The binder covers a surface of short strands and loops, rich in aromatic side chains, on a Lar family restriction alleviation protein from Eubacteriales. It is a 92-residue minibinder that meets this surface mainly with its own strands. All structures and binding outcomes here are computed, not measured.

Target: MTKLKTCPFCGRTAHLYHTTDNHHAPFIQCDGAIQFNGTPSCYAQTRPWTYKTDEECIEAWNRRVEVKE

Starting binder: SLPYTEYIDAYLDSYREAIREVVRFLREEKGYTVLSVRQVMEEPPAMFVLELEDKNGRRLYVLVNIYPDDDDVDDKGRPKFKMLIVLPPEDQ

Computed backbone of the complex, before any changes:
């Protein structure tokens, strides 16, 4: 079971959700998208209705491009 | 105690109608006051930031994502709009 990495854009935590339609499709959204007492600061997310399993969705969120020097 | 998703769909003519349905849902079925609506992305998904006030008077911002399904249309040719919201947990 793979844990979610922090958001690649802002470094905040993120959570896995499921759509509440018949597909119950997984998606991940950065915690910066719900803000109390402040403006939202990050809209990073995976696209719903794209991945069939939680694990596929988690792998997509965790994929990072390695930068070589 | 965890944030959760809400999902609404309808056959509609525009993103403008779709965000109106979201606002109605939040006001009438969830009891929020909707203080402002701002579109922050126009490409699919269309994204809106909504400033809400909950039943306790607390201010918060949430993100609404709207996905048209041009392959699922009604008799009038209107596509299904799928509207997805992540909300904070409801009060105990």
């Amino acid at each position: 079971m793979t844990k979610l990495k922090t958001c690649p854009f802002c470094g905040r935590t993120a959570h896995l959700y499921h759509t509440t339609d018949n597909h119950h499709a997984p998606f991940i959204q950065c915690d910066g998208a719900i803000q109390f007492n402040g403006t939202p600061s990050c809209y990073a997310q995976t696209r719903p209705w794209t991945y069939k399993t939680d694990e596929e969705c988690i792998e997509a969120w965790n994929r990072r491009v390695e930068v070589k020097e | 105690s965890l944030p959760y998703t809400e999902y609404i769909d309808a056959y509609l003519d525009s993103y403008r109608e779709a965000i109106r349905e979201v606002v109605r849902f939040l006001r009438e079925e969830k009891g929020y006051t909707v203080l402002s609506v701002r579109q922050v992305m126009e490409e699919p998904p269309a994204m809106f930031v909504l400033e809400l006030e909950d039943k306790n008077g607390r201010r918060l911002y949430v993100l609404v994502n709207i996905y048209p399904d041009d392959d699922d249309v009604d008799d009038k040719g209107r596509p299904k709009f799928k509207m997805l919201i992540v909300l904070p947990p409801e009060d105990q």

Mutations are always in the binder, and the starting design is the first running best.

Step 1. With Y to F at position 4 and E to D at position 6, would the binder hold the target more firmly?

Result: No, less firmly, in the prediction. Binder Y4 only grazes target Y17, and F4 finds no steady partner. Position 6 brushes target T20 either way. Between them, binder T5 loses its hydrogen bond to the target's H18 backbone, so the pair may unsettle the first strand.

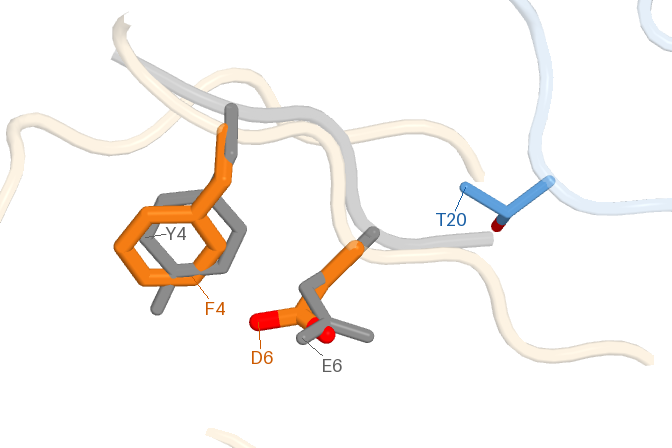
Y to F at position 4 and E to D at position 6 near target T20, with old side chains gray, new ones orange and target residues blue. These views use one predicted model apiece and draw its polar contacts as dashes; the discussion ignores those that don't recur across predictions.

Step 2. If we make P to V at position 3, do we lose affinity?

Result: Yes, predicted affinity falls sharply. Binder P3 rests on target Y17 from a loop, while the variant cannot be placed reliably. Proline stiffens the backbone and stacks well on aromatic rings, and valine may replace neither role.

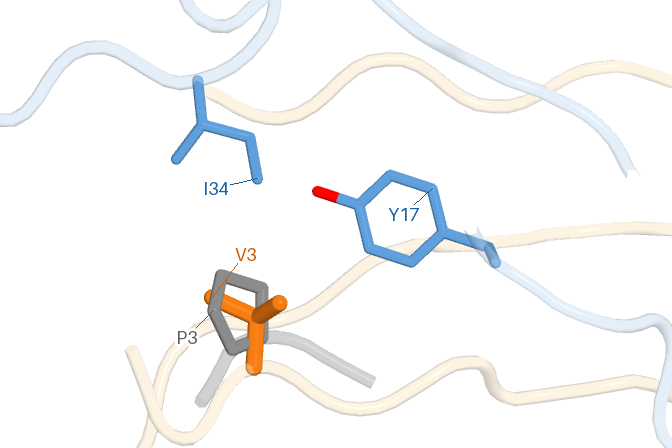
P to V at position 3, with target Y17 and I34.

Step 3. If Y to Q at position 61 were the only difference from the running best, would binding remain the same?

Result: Yes, predicted binding is about the same, and Y61 stays. Glutamine keeps the fourth strand's backbone hydrogen bond to target Q35 but gives up the ring's packing on G38, T39 and P40. That packing appears dispensable.

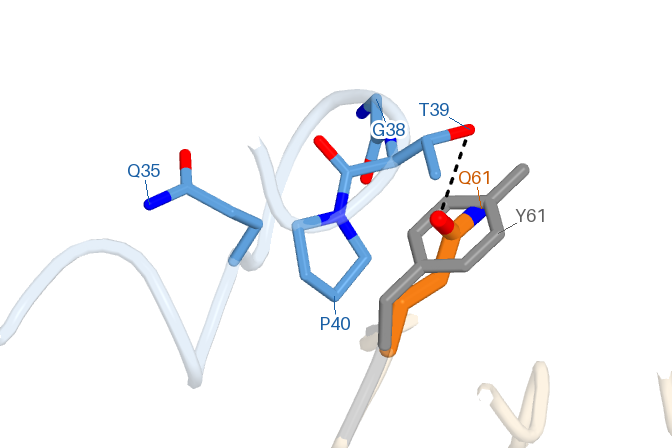
Y to Q at position 61, with target Q35, G38, T39 and P40.

Step 4. Would P to Y at position 3 and Y to P at position 7 give a firmer hold?

Result: No, the predicted hold is weaker. The binder's P3 contact with target Y17 and Y7 contacts with T20, D21 and W49 give way to an uncertain arrangement. Proline suits strands poorly, but either mutation could be responsible.

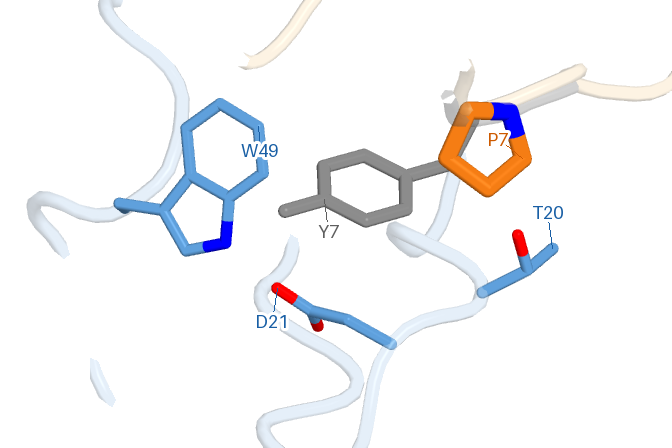
Y to P at position 7, with target T20, D21 and W49.

Step 5. If we make P to T at position 3 and K to L at position 82, do we lose affinity?

Result: Yes, computed affinity drops steeply. Binder P3 lies on target Y17, and K82, in the fifth strand, on W49. With both replaced, no dependable complex emerges, and their effects cannot be separated.

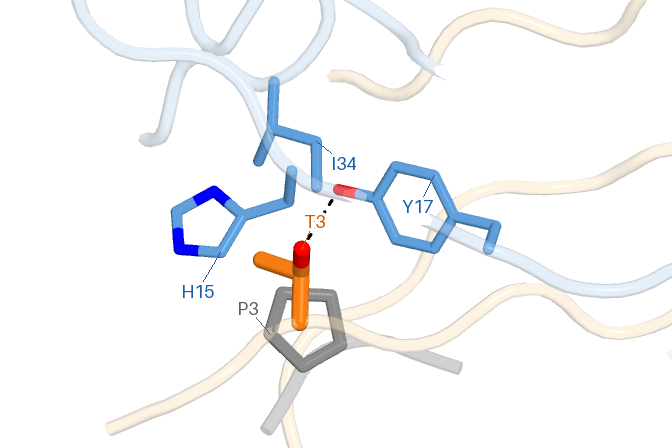
P to T at position 3, with target H15, Y17 and I34.

Step 6. With P to F at position 88 alone, would binding remain the same?

Result: No, it is predicted to decrease greatly. Binder P88 sits in a loop against target I34 and F36, whereas the variant's position is unclear. Phenylalanine is hydrophobic too, but may be too bulky or leave the loop too flexible.

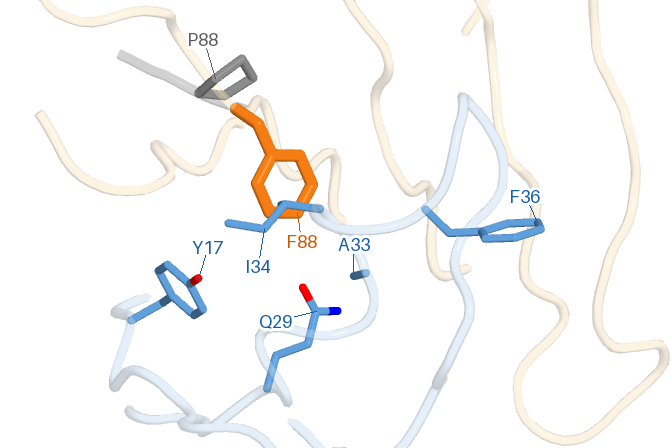
P to F at position 88, with target Y17, I34 and F36.

Step 7. Had V to I at position 86 been chosen, would the binder hold on more firmly?

Result: No, less firmly, as modelled. Binder V86 nestles among target Y17, F27, Q29 and I34. Isoleucine adds just one carbon, yet leaves the binding geometry in doubt, suggesting little spare room.

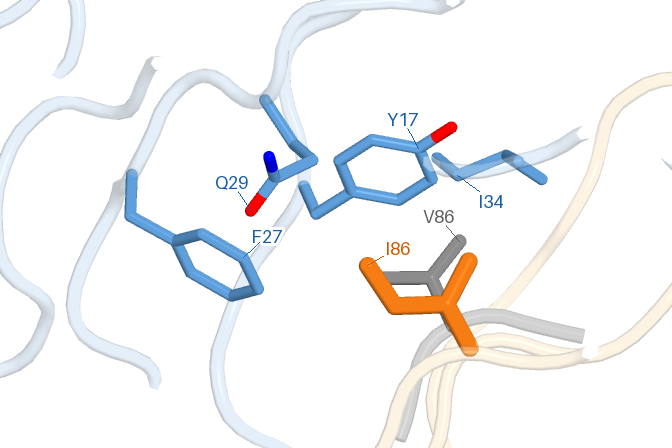
V to I at position 86, with target Y17, F27, Q29 and I34.

Step 8. If we make Y to P at position 7 and L to Y at position 87, do we lose affinity?

Result: Yes, predicted affinity falls a long way. Binder Y7 covers target T20, D21 and W49, while L87 only skims I34. The variant has no trustworthy placement. Proline may disrupt the first strand, though neither mutation is tested alone.

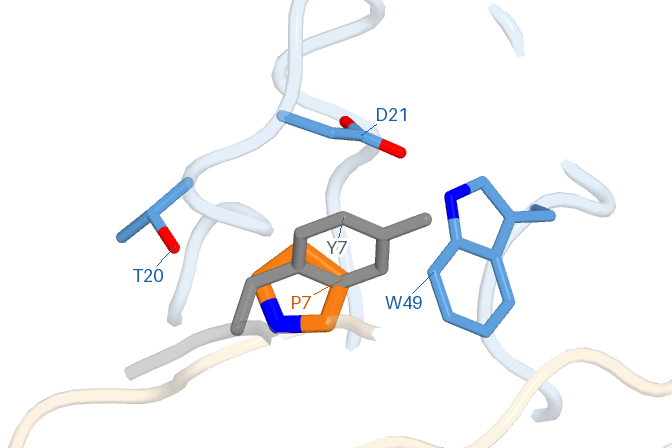
Y to P at position 7, with target T20, D21 and W49.

Step 9. If L to N at position 60 were the only difference, would binding remain the same?

Result: No, it is expected to decrease. Binder L60 leans on target F36, but with asparagine the complex is poorly defined. A short polar amide probably covers that ring less well than leucine.

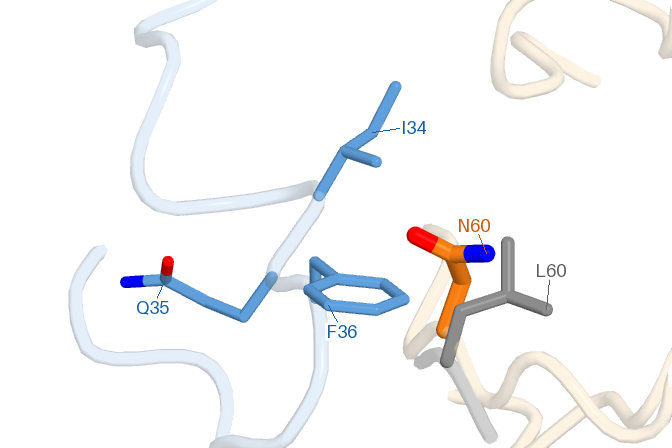
L to N at position 60, with target I34, Q35 and F36.

Step 10. Would R to E at position 59 and V to I at position 86 tighten the hold?

Result: No, the predicted hold is much weaker. Binder R59 lightly touches target Q35, F36 and N37, V86 fills its pocket, and the variant docks unconvincingly. The loss exceeds that from isoleucine alone, so the charge reversal probably adds a cost, which these contacts do not explain.

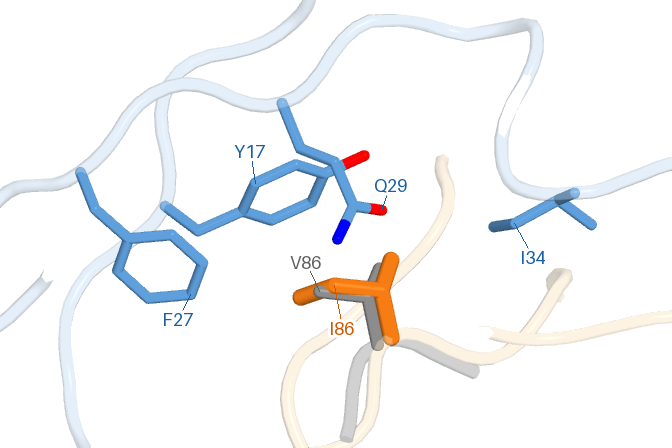
V to I at position 86, with target Y17, F27, Q29 and I34.

Step 11. If we make Y to R at position 7, do we lose affinity?

Result: Yes, predicted affinity falls. Arginine still lies against target T20 and D21 and adds hydrogen bonds to T20, including its backbone. However, it gives up tyrosine's contact with target W49, which binder L84 now touches. Exposed hydrogen bonds compete with water and may not repay the lost ring.

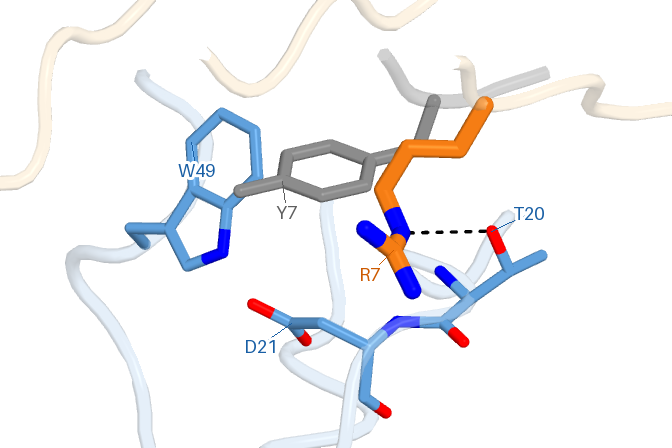
Y to R at position 7, with target T20, D21 and W49.

Step 12. With only Y to T at position 61, would binding remain the same?

Result: No, it is predicted to increase, and this becomes the running best. Threonine keeps the backbone bond to target Q35 and trades packing on G38, T39 and P40 for a hydrogen bond to S41. Glutamine sheds that packing without benefit, so the gain plausibly comes from threonine's hydroxyl or its preference for strands.

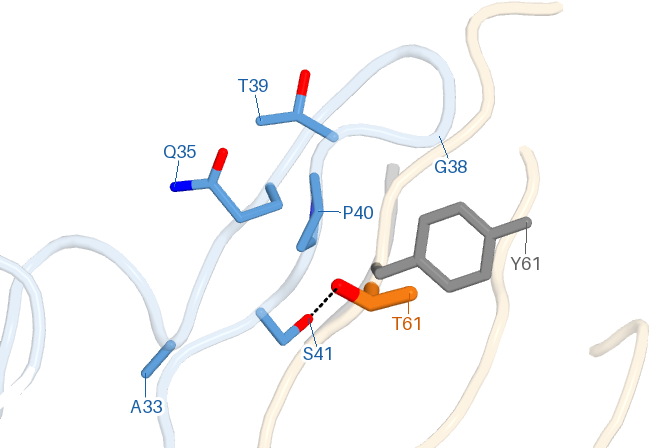
Y to T at position 61, with target Q35, G38, T39, P40 and S41.

Step 13. Had P to Q at position 88 been chosen, would the binder hold on more firmly?

Result: No, far less firmly, in the prediction. Proline's fit against target I34 and F36 gives way to an unreliable arrangement. Since both a polar and an aromatic replacement lose, proline's compact, rigid shape seems to matter.

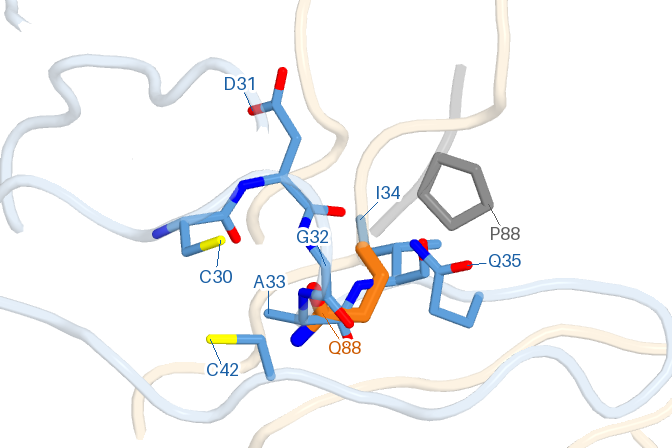
P to Q at position 88, with the variant overlaid on the earlier design's pose near target A33, I34 and Q35.

Step 14. If we make T to V at position 5, do we lose affinity?

Result: No, we gain predicted affinity, and V5 joins T61 in the running best. By now binder T5 only brushes target Y17, H18, T20 and F27, whereas valine packs against Y17, T20 and F27. Swapping a hydroxyl for a methyl preserves the branched shape and likely suits the aromatic neighbours better.

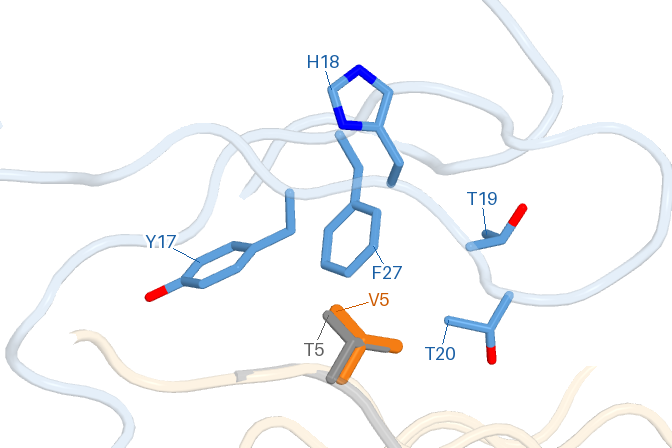
T to V at position 5, with target Y17, T20 and F27.

Step 15. If L to E at position 60 and T to Y at position 61 were the only differences, would binding remain the same?

Result: No, computed binding decreases greatly. Glutamate still touches target F36, and tyrosine keeps the Q35 bond while regaining G38, T39 and P40. Binder Y7 also gains a backbone hydrogen bond to target T20, and binder V49 reaches P40. These additions do not explain the loss. Placing a charge against F36 and undoing step 12 may both contribute.

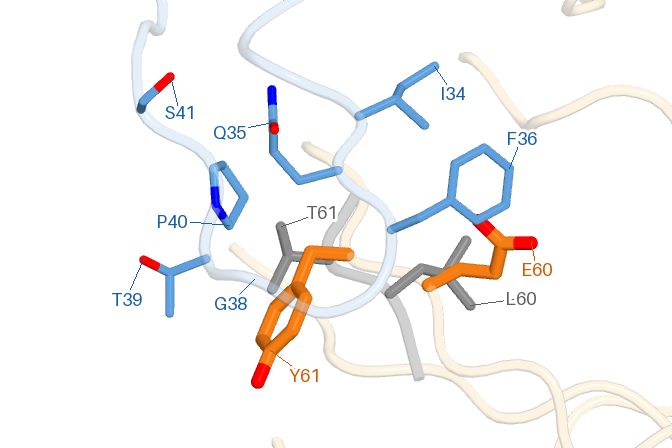
L to E at position 60 and T to Y at position 61, with target Q35, F36, G38, T39 and P40.

Step 16. Would E to D at position 28 and Y to K at position 67 give a firmer hold?

Result: Yes, the predicted hold is firmer, and both are kept. Position 28, in a helix, has no steady target contact either way. Tyrosine at 67 touches target R47, P48 and W49, but lysine touches only W49, a ring that suits its long, positively charged side chain. Binder P44 gains a backbone hydrogen bond to target R47, P45 meets W49, and R59 pairs its backbone with N37, while V40 and M47 leave target Y43. The binder seems to settle differently, and neither mutation can be credited alone.

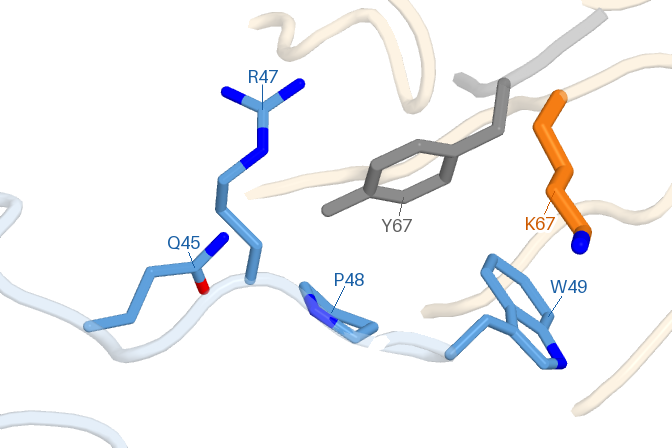
Y to K at position 67, with target Q45, R47, P48 and W49.

The overall best carries V5, D28, T61 and K67. Its modelled interface is confident, and its predicted binding is far better than the start's.

Final binder: SLPYVEYIDAYLDSYREAIREVVRFLRDEKGYTVLSVRQVMEEPPAMFVLELEDKNGRRLTVLVNIKPDDDDVDDKGRPKFKMLIVLPPEDQ

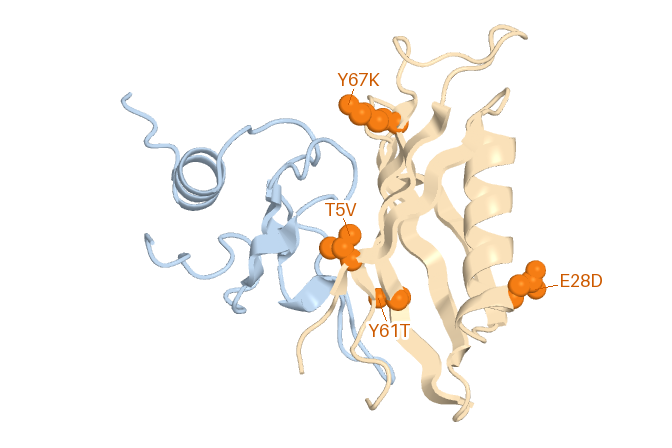
The final complex, with the target pale blue, the binder pale orange and the mutated side chains as orange spheres.

The predictions favor compact nonpolar side chains on the target patch formed by Y17, F27, I34 and F36: proline at binder positions 3 and 88, valine at 5 and 86, and leucine at 60. They also favor backbone pairing with target Q35 and N37, with threonine at 61 able to reach S41. Tyrosine is preferred at binder position 7, beside target T20 and D21. Target W49 is covered by binder P45, K67, K82 and L84, with K82 also forming a salt bridge to D21, though these are not tested singly.

The predictions argue against replacing the prolines at 3 and 88, enlarging V86, making position 60 polar, or putting arginine or proline at 7. Added contacts alone do not ensure better predicted binding.